Computed notes on a nanobody against a plant phytocyanin domain

The target is a phytocyanin domain-containing protein from Liliopsida, the monocot plants, and the sequence used may be one domain of it. Phytocyanins are a plant family related to small blue copper proteins. The binder is a nanobody, a single antibody domain that reaches its target mainly through three loops, CDR1, CDR2 and CDR3. Everything here, structures and outcomes alike, comes from computation; no binding has been measured.

Target sequence: MKKLILVVIWGTFLTGGQQRSAAVEHIVGNSTWTIPASNSYYNDWARNTTFLVGDDLVFKFETGFYDMIQVSREEYEGCRYENPYRSFVIGPAKITFREEGTFYYLCSFGNYCSLGMNFYVYVQA
Starting nanobody sequence: EVQLVESGGGLVQTGDSLRLSCAASGSFSSIFLSAWFRQAPGKQRELVARVFKDGTTYYADFAKVRFTISRDTAKQTVYLQMSSLRPEDTAVYYCAVPLVGGIYWGQGTQVTVSS

Modelled complex:
């Protein structure tokens, strides 16, 4: 008489793997928020940076020269800002990431967005 | 590429008017936004007014009634008309424009208002 024993394998739970470092303050572009010399400058910076929930994003600009507008993906792709999620006109501007996701930013002044005053970030939990 | 030259400052009395000029050399068509700032001795530089290429203007609260910013595209010049001047308006006045690579500042023009 052989009884079939069902062994429930308790898989190893990933109990770590989110060792949250101390919250990081990210200075956008590692400098001031300005019209960049290279159209890809801010996105190159963003792709070389890790963003986590709880981190801060800081736009360093002198009030009166620039703004910062958080927009949808579709608006971002067209340098449009008809329905902004957030608008900042007083510098410096600071945002805290409250949830994971993809977030899109641009300056609405003149043609500055098409000149490279734009980027997006991936934020991880 | 762009050089900014302020003029029109000087010593005046309380209640006088002055018009400051900011002449831009080089590529004026690339200037979307122009601004006047001022810095009094021992104080931080502060925005006075700004004007956009489309004529839209914004003023600091202290300037809203007494100052007018304007732009003359044909002359490549930005003006600040100041009226009813007070001793508190004594400062170096700077014009500034954002361009590729940052904000370009003029050397400044001194305005001194005696009581």
């Amino acid at each position: 008489m052989k009884k079939l024993i069902l062994v429930v394998i308790w898989g190893t739970f990933l109990t770590g793997g989110q060792q949250r470092s101390a919250a990081v303050e990210h200075i956008v572009g590692n400098s001031t928020w300005t019209i960049p010399a290279s159209n890809s400058y801010y996105n190159d910076w963003a792709r070389n940076t890790t963003f986590l929930v709880g981190d801060d994003l800081v736009f360093k600009f002198e009030t009166g020269f620039y703004d910062m507008i958080q927009v949808s993906r579709e608006e971002y792709e067209g340098c449009r800002y008809e329905n902004p999620y957030r608008s900042f006109v007083i510098g410096p501007a600071k945002i805290t990431f409250r949830e994971e996701g993809t977030f899109y930013y641009l300056c609405s002044f003149g043609n500055y967005c098409s000149l490279g005053m734009n980027f997006y970030v991936y934020v991880q939990a | 590429e762009v050089q900014l030259v302020e003029s029109g400052g000087g010593l005046v009395q309380t209640g006088d008017s002055l018009r400051l000029s900011c002449a831009a050399s080089g590529s004026f068509s690339s200037i979307f936004l122009s601004a006047w700032f001022r810095q009094a001795p021992g104080k931080q530089r502060e925005l006075v007014a700004r004007v956009f290429k489309d004529g839209t203007t914004y003023y600091a609260d202290f300037a809203k009634v007494r100052f007018t910013i304007s732009r003359d595209t044909a002359k490549q010049t930005v003006y600040l008309q100041m009226s009813s001047l007070r001793p508190e308006d004594t400062a170096v006045y700077y014009c500034a424009v954002p361009l590729v690579g940052g904000i370009y500042w003029g050397q400044g023009t001194q305005v001194t208002v005696s009581s």

Residues are numbered sequentially along each chain, not by an antibody scheme. The site on the target is largely greasy and aromatic. Phe65 and Tyr66 lie on one stretch, Phe109, Gly110 and Tyr112 on another, and Ile35 and Ala37 on a third, with the acidic Glu62 near Phe65. In the starting model, the nanobody covers Phe65 with residues from CDR1, CDR3 and the framework. CDR1 also meets Phe109 through Phe32 and Leu33, while Gly101 in CDR3 pairs backbone to backbone with target Ile35. Framework Arg45 forms a salt bridge with Glu62.

The first mutation puts valine in place of Ile103, near the end of CDR3. Computed binding goes up, and this becomes the best design so far. Ile103 touched target Phe65 and Tyr66; the shorter Val103 keeps only Phe65. Elsewhere, binder Leu47 gains Gly64 and Ala35 loses Phe65. These small exchanges don't explain the gain.

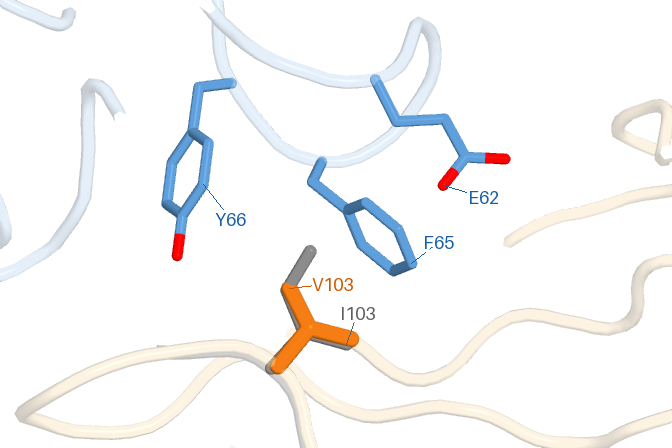
Valine in place of Ile103, with the old side chain gray, the new one orange and target residues Glu62, Phe65 and Tyr66 blue. In every panel, a dashed line is a polar contact in that particular model; only those that persist from model to model count as bonds in the text.

Next comes glycine in place of Pro98 in CDR3. The design ranks far worse, so the valine version stays the best. Pro98 rested against target Phe65 and Tyr66, whereas Gly98 keeps only a slight touch on Phe65. Binder Phe32 picks up Ile35 and Leu115, but that doesn't make up for it. Glycine has no side chain, so the likely reason is lost nonpolar surface against the two aromatics.

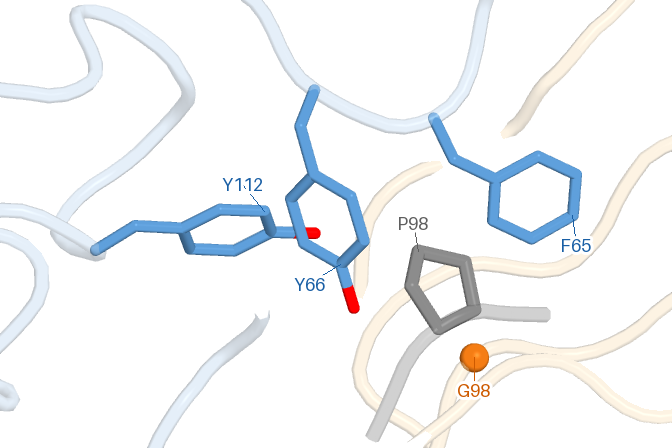
Glycine in place of Pro98, with target residues Phe65, Tyr66 and Tyr112.

Another design takes alanine in place of Gly101, in the middle of CDR3. It scores below the best design so far, which is kept. The backbone pairing with target Ile35 survives, yet Leu33 loses Phe65 and Arg50 loses its hydrogen bond to the backbone of Gly64. Perhaps even one added methyl group is enough to shift the fit.

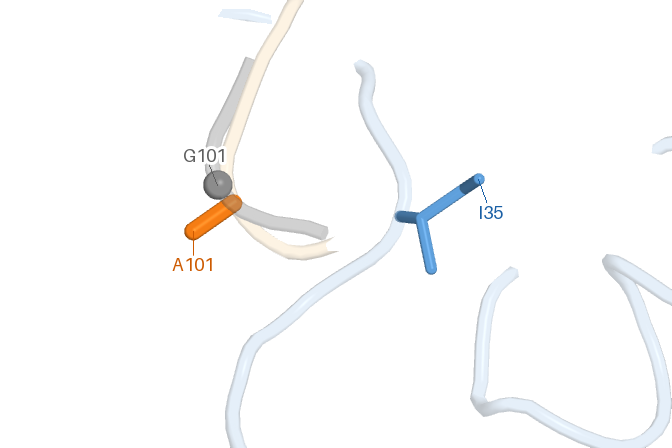
Alanine in place of Gly101, with target residue Ile35.

Two mutations now come together: leucine in place of Phe32 in CDR1 and lysine in place of Leu99 in CDR3. Computed binding drops sharply, and the best design is unchanged. Before, Phe32 lay against target Gly110 and Tyr112, and Leu99 grazed Thr34 and Ile35. The model finds no trustworthy placement for the double mutant, so its contacts can't be read. A charged lysine beside Ile35 may be unwelcome, but the pair can't be separated.

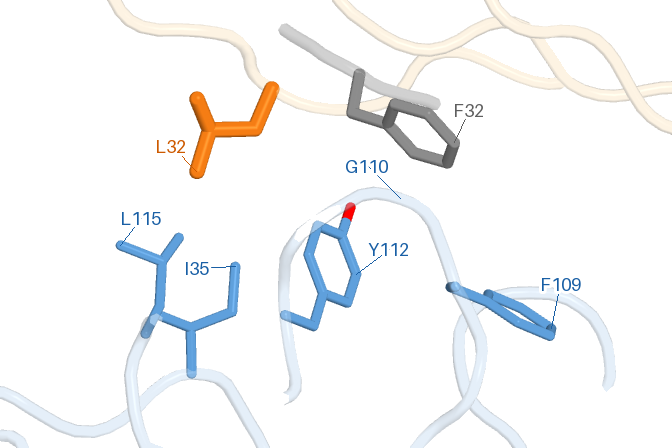
Leucine in place of Phe32, with target residues Ile35, Phe109, Gly110, Tyr112 and Leu115.

The following design has arginine in place of Leu33 in CDR1 and isoleucine in place of Leu99. It ranks far worse and is set aside. Leu33 sat against target Phe65 and Phe109, and again no dependable pose is left to compare. Arginine brings a positive charge to a spot lined by two phenylalanines, a plausible cause, though isoleucine's share is unknown.

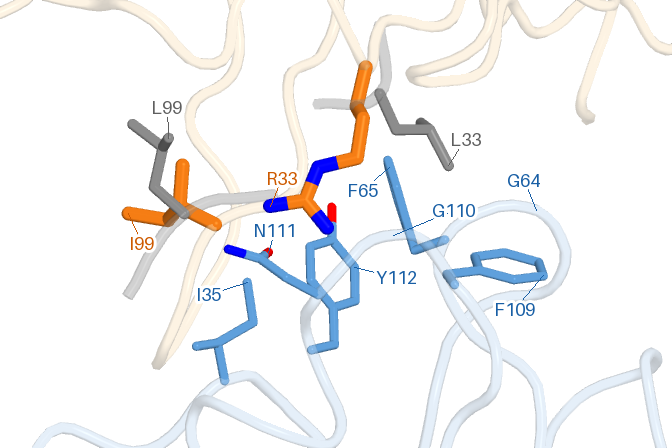
Arginine in place of Leu33 and isoleucine in place of Leu99, laid onto the earlier design's pose, with target residues Ile35, Gly64, Phe65, Phe109, Gly110, Asn111 and Tyr112.

CDR1 changes twice in the next design, with proline in place of Phe32 and histidine in place of Leu33. The result scores far below the best design so far, which carries on. The two original side chains together covered target Phe65, Phe109, Gly110 and Tyr112; the mutant's placement is too uncertain to show what replaces them. Histidine is more polar than leucine and proline stiffens the loop, so either could be to blame.

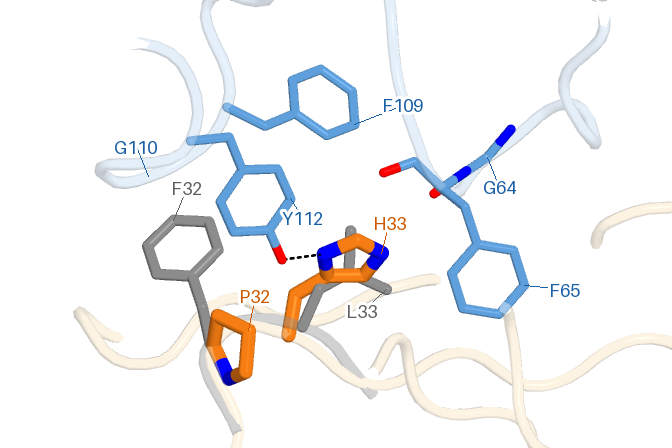
Proline in place of Phe32 and histidine in place of Leu33, with target residues Gly64, Phe65, Phe109, Gly110 and Tyr112.

In CDR2, leucine takes the place of Phe52. Computed binding is about the same, and the best design stays as it was. Phe52 touched target Phe109, while Leu52 holds no lasting contact; Arg50 also loses Phe109, and Val100 loses Ala37. That so little changes suggests these contacts carry little weight in this version of the interface.

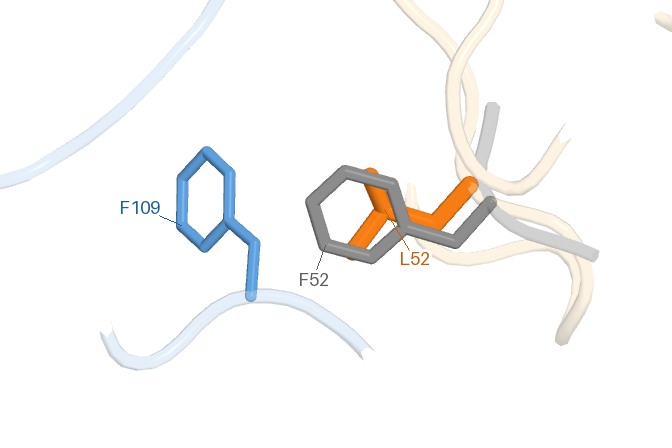
Leucine in place of Phe52, with target residue Phe109.

CDR3 then takes lysine in place of Leu99 together with proline in place of Gly101. This design ranks far worse and isn't carried forward. Gly101 had its backbone pairing with target Ile35, and Leu99 a light touch on Thr34 and Ile35. The new model is too unsure to show whether any of this remains. Proline restricts the backbone, which may disturb the pairing, but lysine could contribute as well.

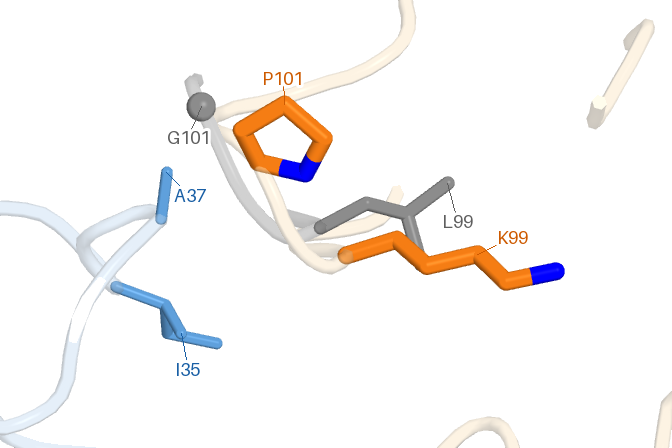
Lysine in place of Leu99 and proline in place of Gly101, with target residues Ile35 and Ala37.

Two aromatics enter CDR3 next, tyrosine in place of Ala96 and phenylalanine in place of Gly101. Computed binding goes down by a wide margin, leaving the best design in place. Ala96 had nestled against target Phe65, and Gly101 paired with Ile35; no reliable pose shows where the new rings go. Both replacements are far larger than the originals, so crowding is the likely trouble, with the blame undivided.

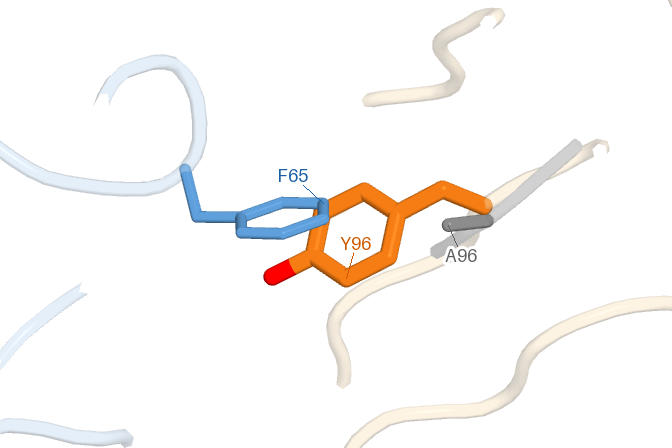
Tyrosine in place of Ala96, laid onto the earlier design's pose, with target residue Phe65.

The next pair is glutamine in place of Phe32 and valine in place of Pro98. Computed binding goes up, and this design becomes the new best. Phe32 had met target Gly110 and Tyr112; Gln32 meets Ile35, Tyr112 and Leu115. Val98 keeps Phe65 and Tyr66, as Pro98 did, and adds Tyr112. Contacts from Phe37 and Trp105 to Glu62 are lost. Valine's nonpolar side chain plausibly suits the aromatics, but neither mutation can claim the gain alone.

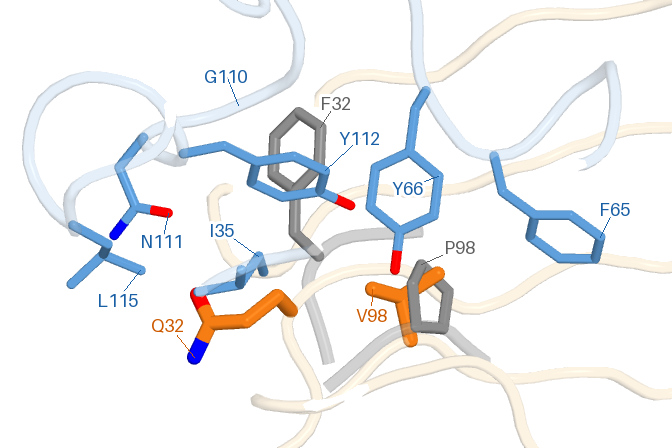
Glutamine in place of Phe32 and valine in place of Pro98, with target residues Ile35, Phe65, Tyr66, Gly110, Asn111, Tyr112 and Leu115.

On this background, arginine goes in place of Val103. The design ranks level with the best, which isn't replaced. Val103 touched target Phe65 and Tyr66; Arg103 keeps Phe65, gives up Tyr66 and forms a salt bridge with Glu62. The attraction of opposite charges may roughly offset the lost contact.

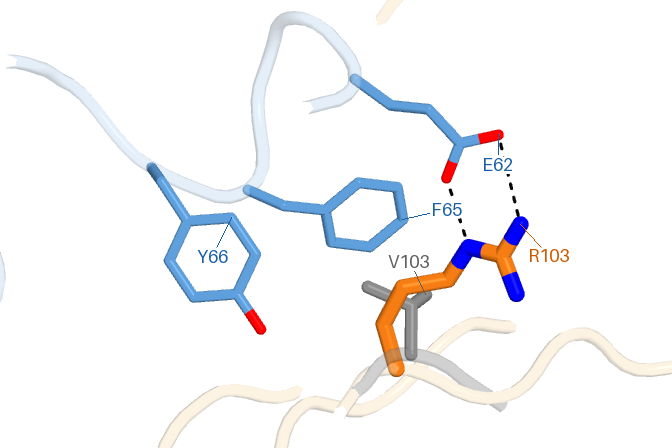
Arginine in place of Val103, with target residues Glu62, Phe65 and Tyr66.

Isoleucine in place of Ala96 is tried by itself. It scores far below the best design so far, and the alanine stays. Ala96 sits against target Phe65, and with isoleucine the model no longer gives a firm pose. The bulkier side chain probably has too little room here.

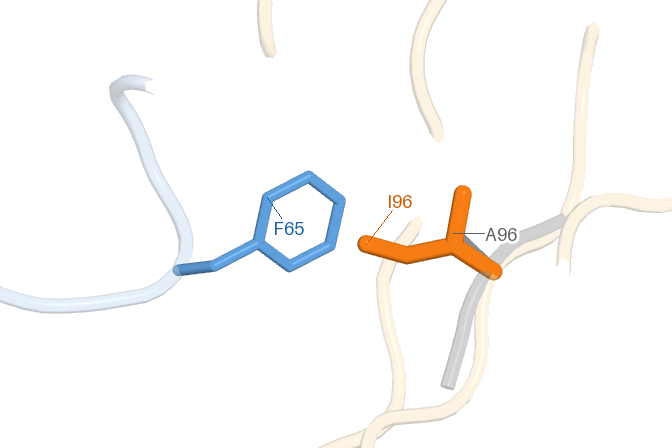
Isoleucine in place of Ala96, laid onto the earlier design's pose, with target residue Phe65.

Serine in place of Arg50 in CDR2 is joined by arginine in place of Gly102 in CDR3. Computed binding falls heavily, and the design is dropped. Arg50 had hydrogen-bonded to the backbone of target Gly64 and lain against Phe109, while Gly102 brushed Thr34 and Tyr66. Serine is too short to replace arginine's reach, and arginine is bulky where glycine was; the uncertain pose doesn't say which matters more.

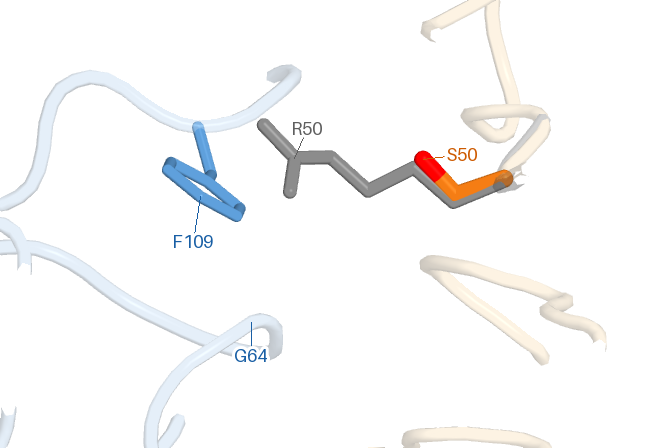
Serine in place of Arg50, laid onto the earlier design's pose, with target residues Gly64 and Phe109.

Methionine in place of Leu33 now comes with arginine in place of Val103. The design ranks better and becomes the best design so far. Met33 holds the same two target residues as Leu33, Phe65 and Phe109, and Arg103 again bridges to Glu62. Phe52 gains Tyr112, while Arg50 loses its hydrogen bond to Gly64. Since arginine alone left the score level, the gain seems to need methionine, alone or in combination.

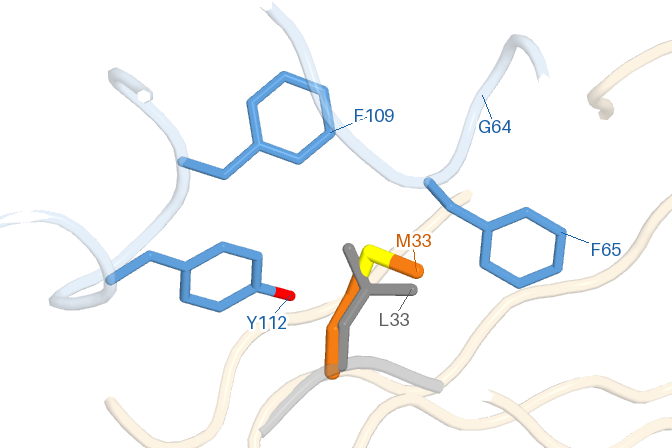
Methionine in place of Leu33, with target residues Gly64, Phe65, Phe109 and Tyr112.

Glycine in place of Phe52 is paired with serine in place of Gly102. The outcome is far worse, and the best design stands. Phe52 had covered target Phe109, Gly110 and Tyr112, and Gly52 holds none of them. The hydrogen bond from Gly102's backbone to Thr34 also goes, leaving Ser102 a faint touch there. Lost aromatic surface is a likely factor, though serine may share the blame.

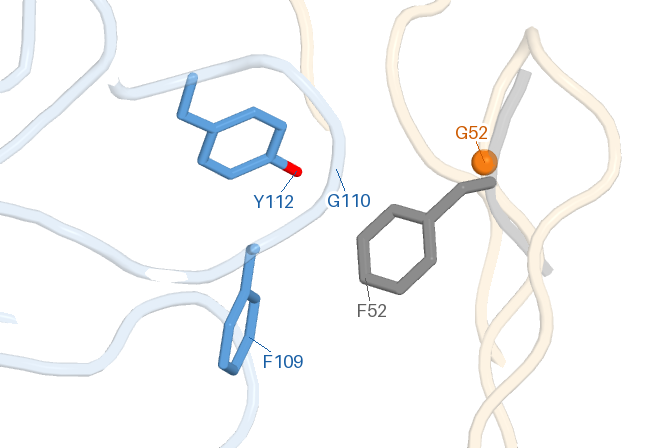
Glycine in place of Phe52, with target residues Phe109, Gly110 and Tyr112.

Leucine in place of Phe52 returns, this time with methionine in place of Leu99. Computed binding hardly moves, and the best design is kept. Leu52 holds target Phe109 but gives up Gly110 and Tyr112, while Gln32 regains Tyr112. Met99, like Leu99, only skims Ile35. Leucine is still nonpolar, which may be enough at position 52.

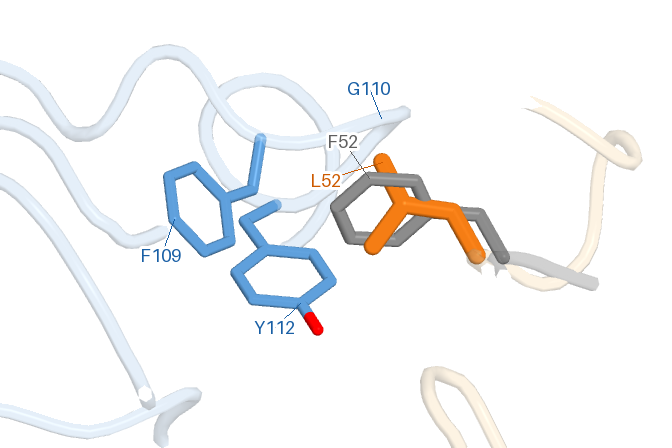
Leucine in place of Phe52, with target residues Phe109, Gly110 and Tyr112.

Proline in place of Phe52 is tested alone. It ranks far worse than the best design so far, which remains. Of the three target residues Phe52 covered, Pro52 has only a weak touch on Gly110. Proline's small, rigid side chain probably can't replace that contact.

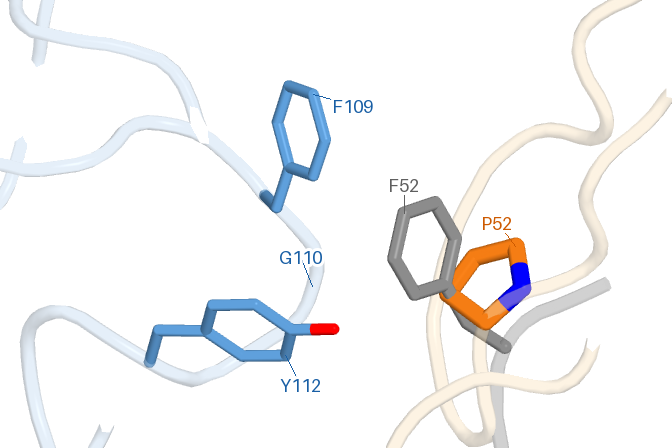
Proline in place of Phe52, with target residues Phe109, Gly110 and Tyr112.

The best design overall is therefore the one with Gln32, Met33, Val98 and Arg103. Its computed binding is far above the start, and its interface is modelled with confidence. Gln32 touches target Ile35 and Leu115 and hydrogen-bonds to Asn111.

Best nanobody sequence: EVQLVESGGGLVQTGDSLRLSCAASGSFSSIQMSAWFRQAPGKQRELVARVFKDGTTYYADFAKVRFTISRDTAKQTVYLQMSSLRPEDTAVYYCAVVLVGGRYWGQGTQVTVSS

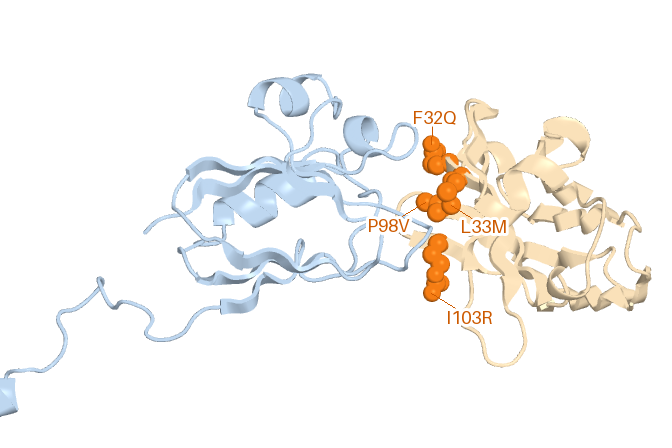
The whole complex, target pale blue and binder pale orange, with the side chains that differ from the start as orange spheres.

What this target wants, as far as the predictions go, is a nonpolar binder surface over Phe65, Tyr66, Phe109 and Tyr112, with a positive charge near Glu62. Position 98 favors a compact nonpolar side chain such as proline or valine, and glycine there is costly. Position 33 favors leucine or methionine; arginine and histidine appear only in failing pairs, so the case against them is suggestive. Position 52 accepts phenylalanine or leucine but not proline, and glycine looks poor too, though it was tested only alongside another mutation. Position 96 should stay small, since isoleucine alone is heavily penalized. Glycine is favored at 101, where even alanine costs something, and probably at 102, where its replacements were never tried alone. Position 103 tolerates valine or arginine, the latter reaching Glu62. Glutamine at 32 belongs to the best design, but its own share is unknown, as is the cost of losing Arg50. The predictions favor keeping the nonpolar contacts, leaving the tight spots small and avoiding proline at position 52.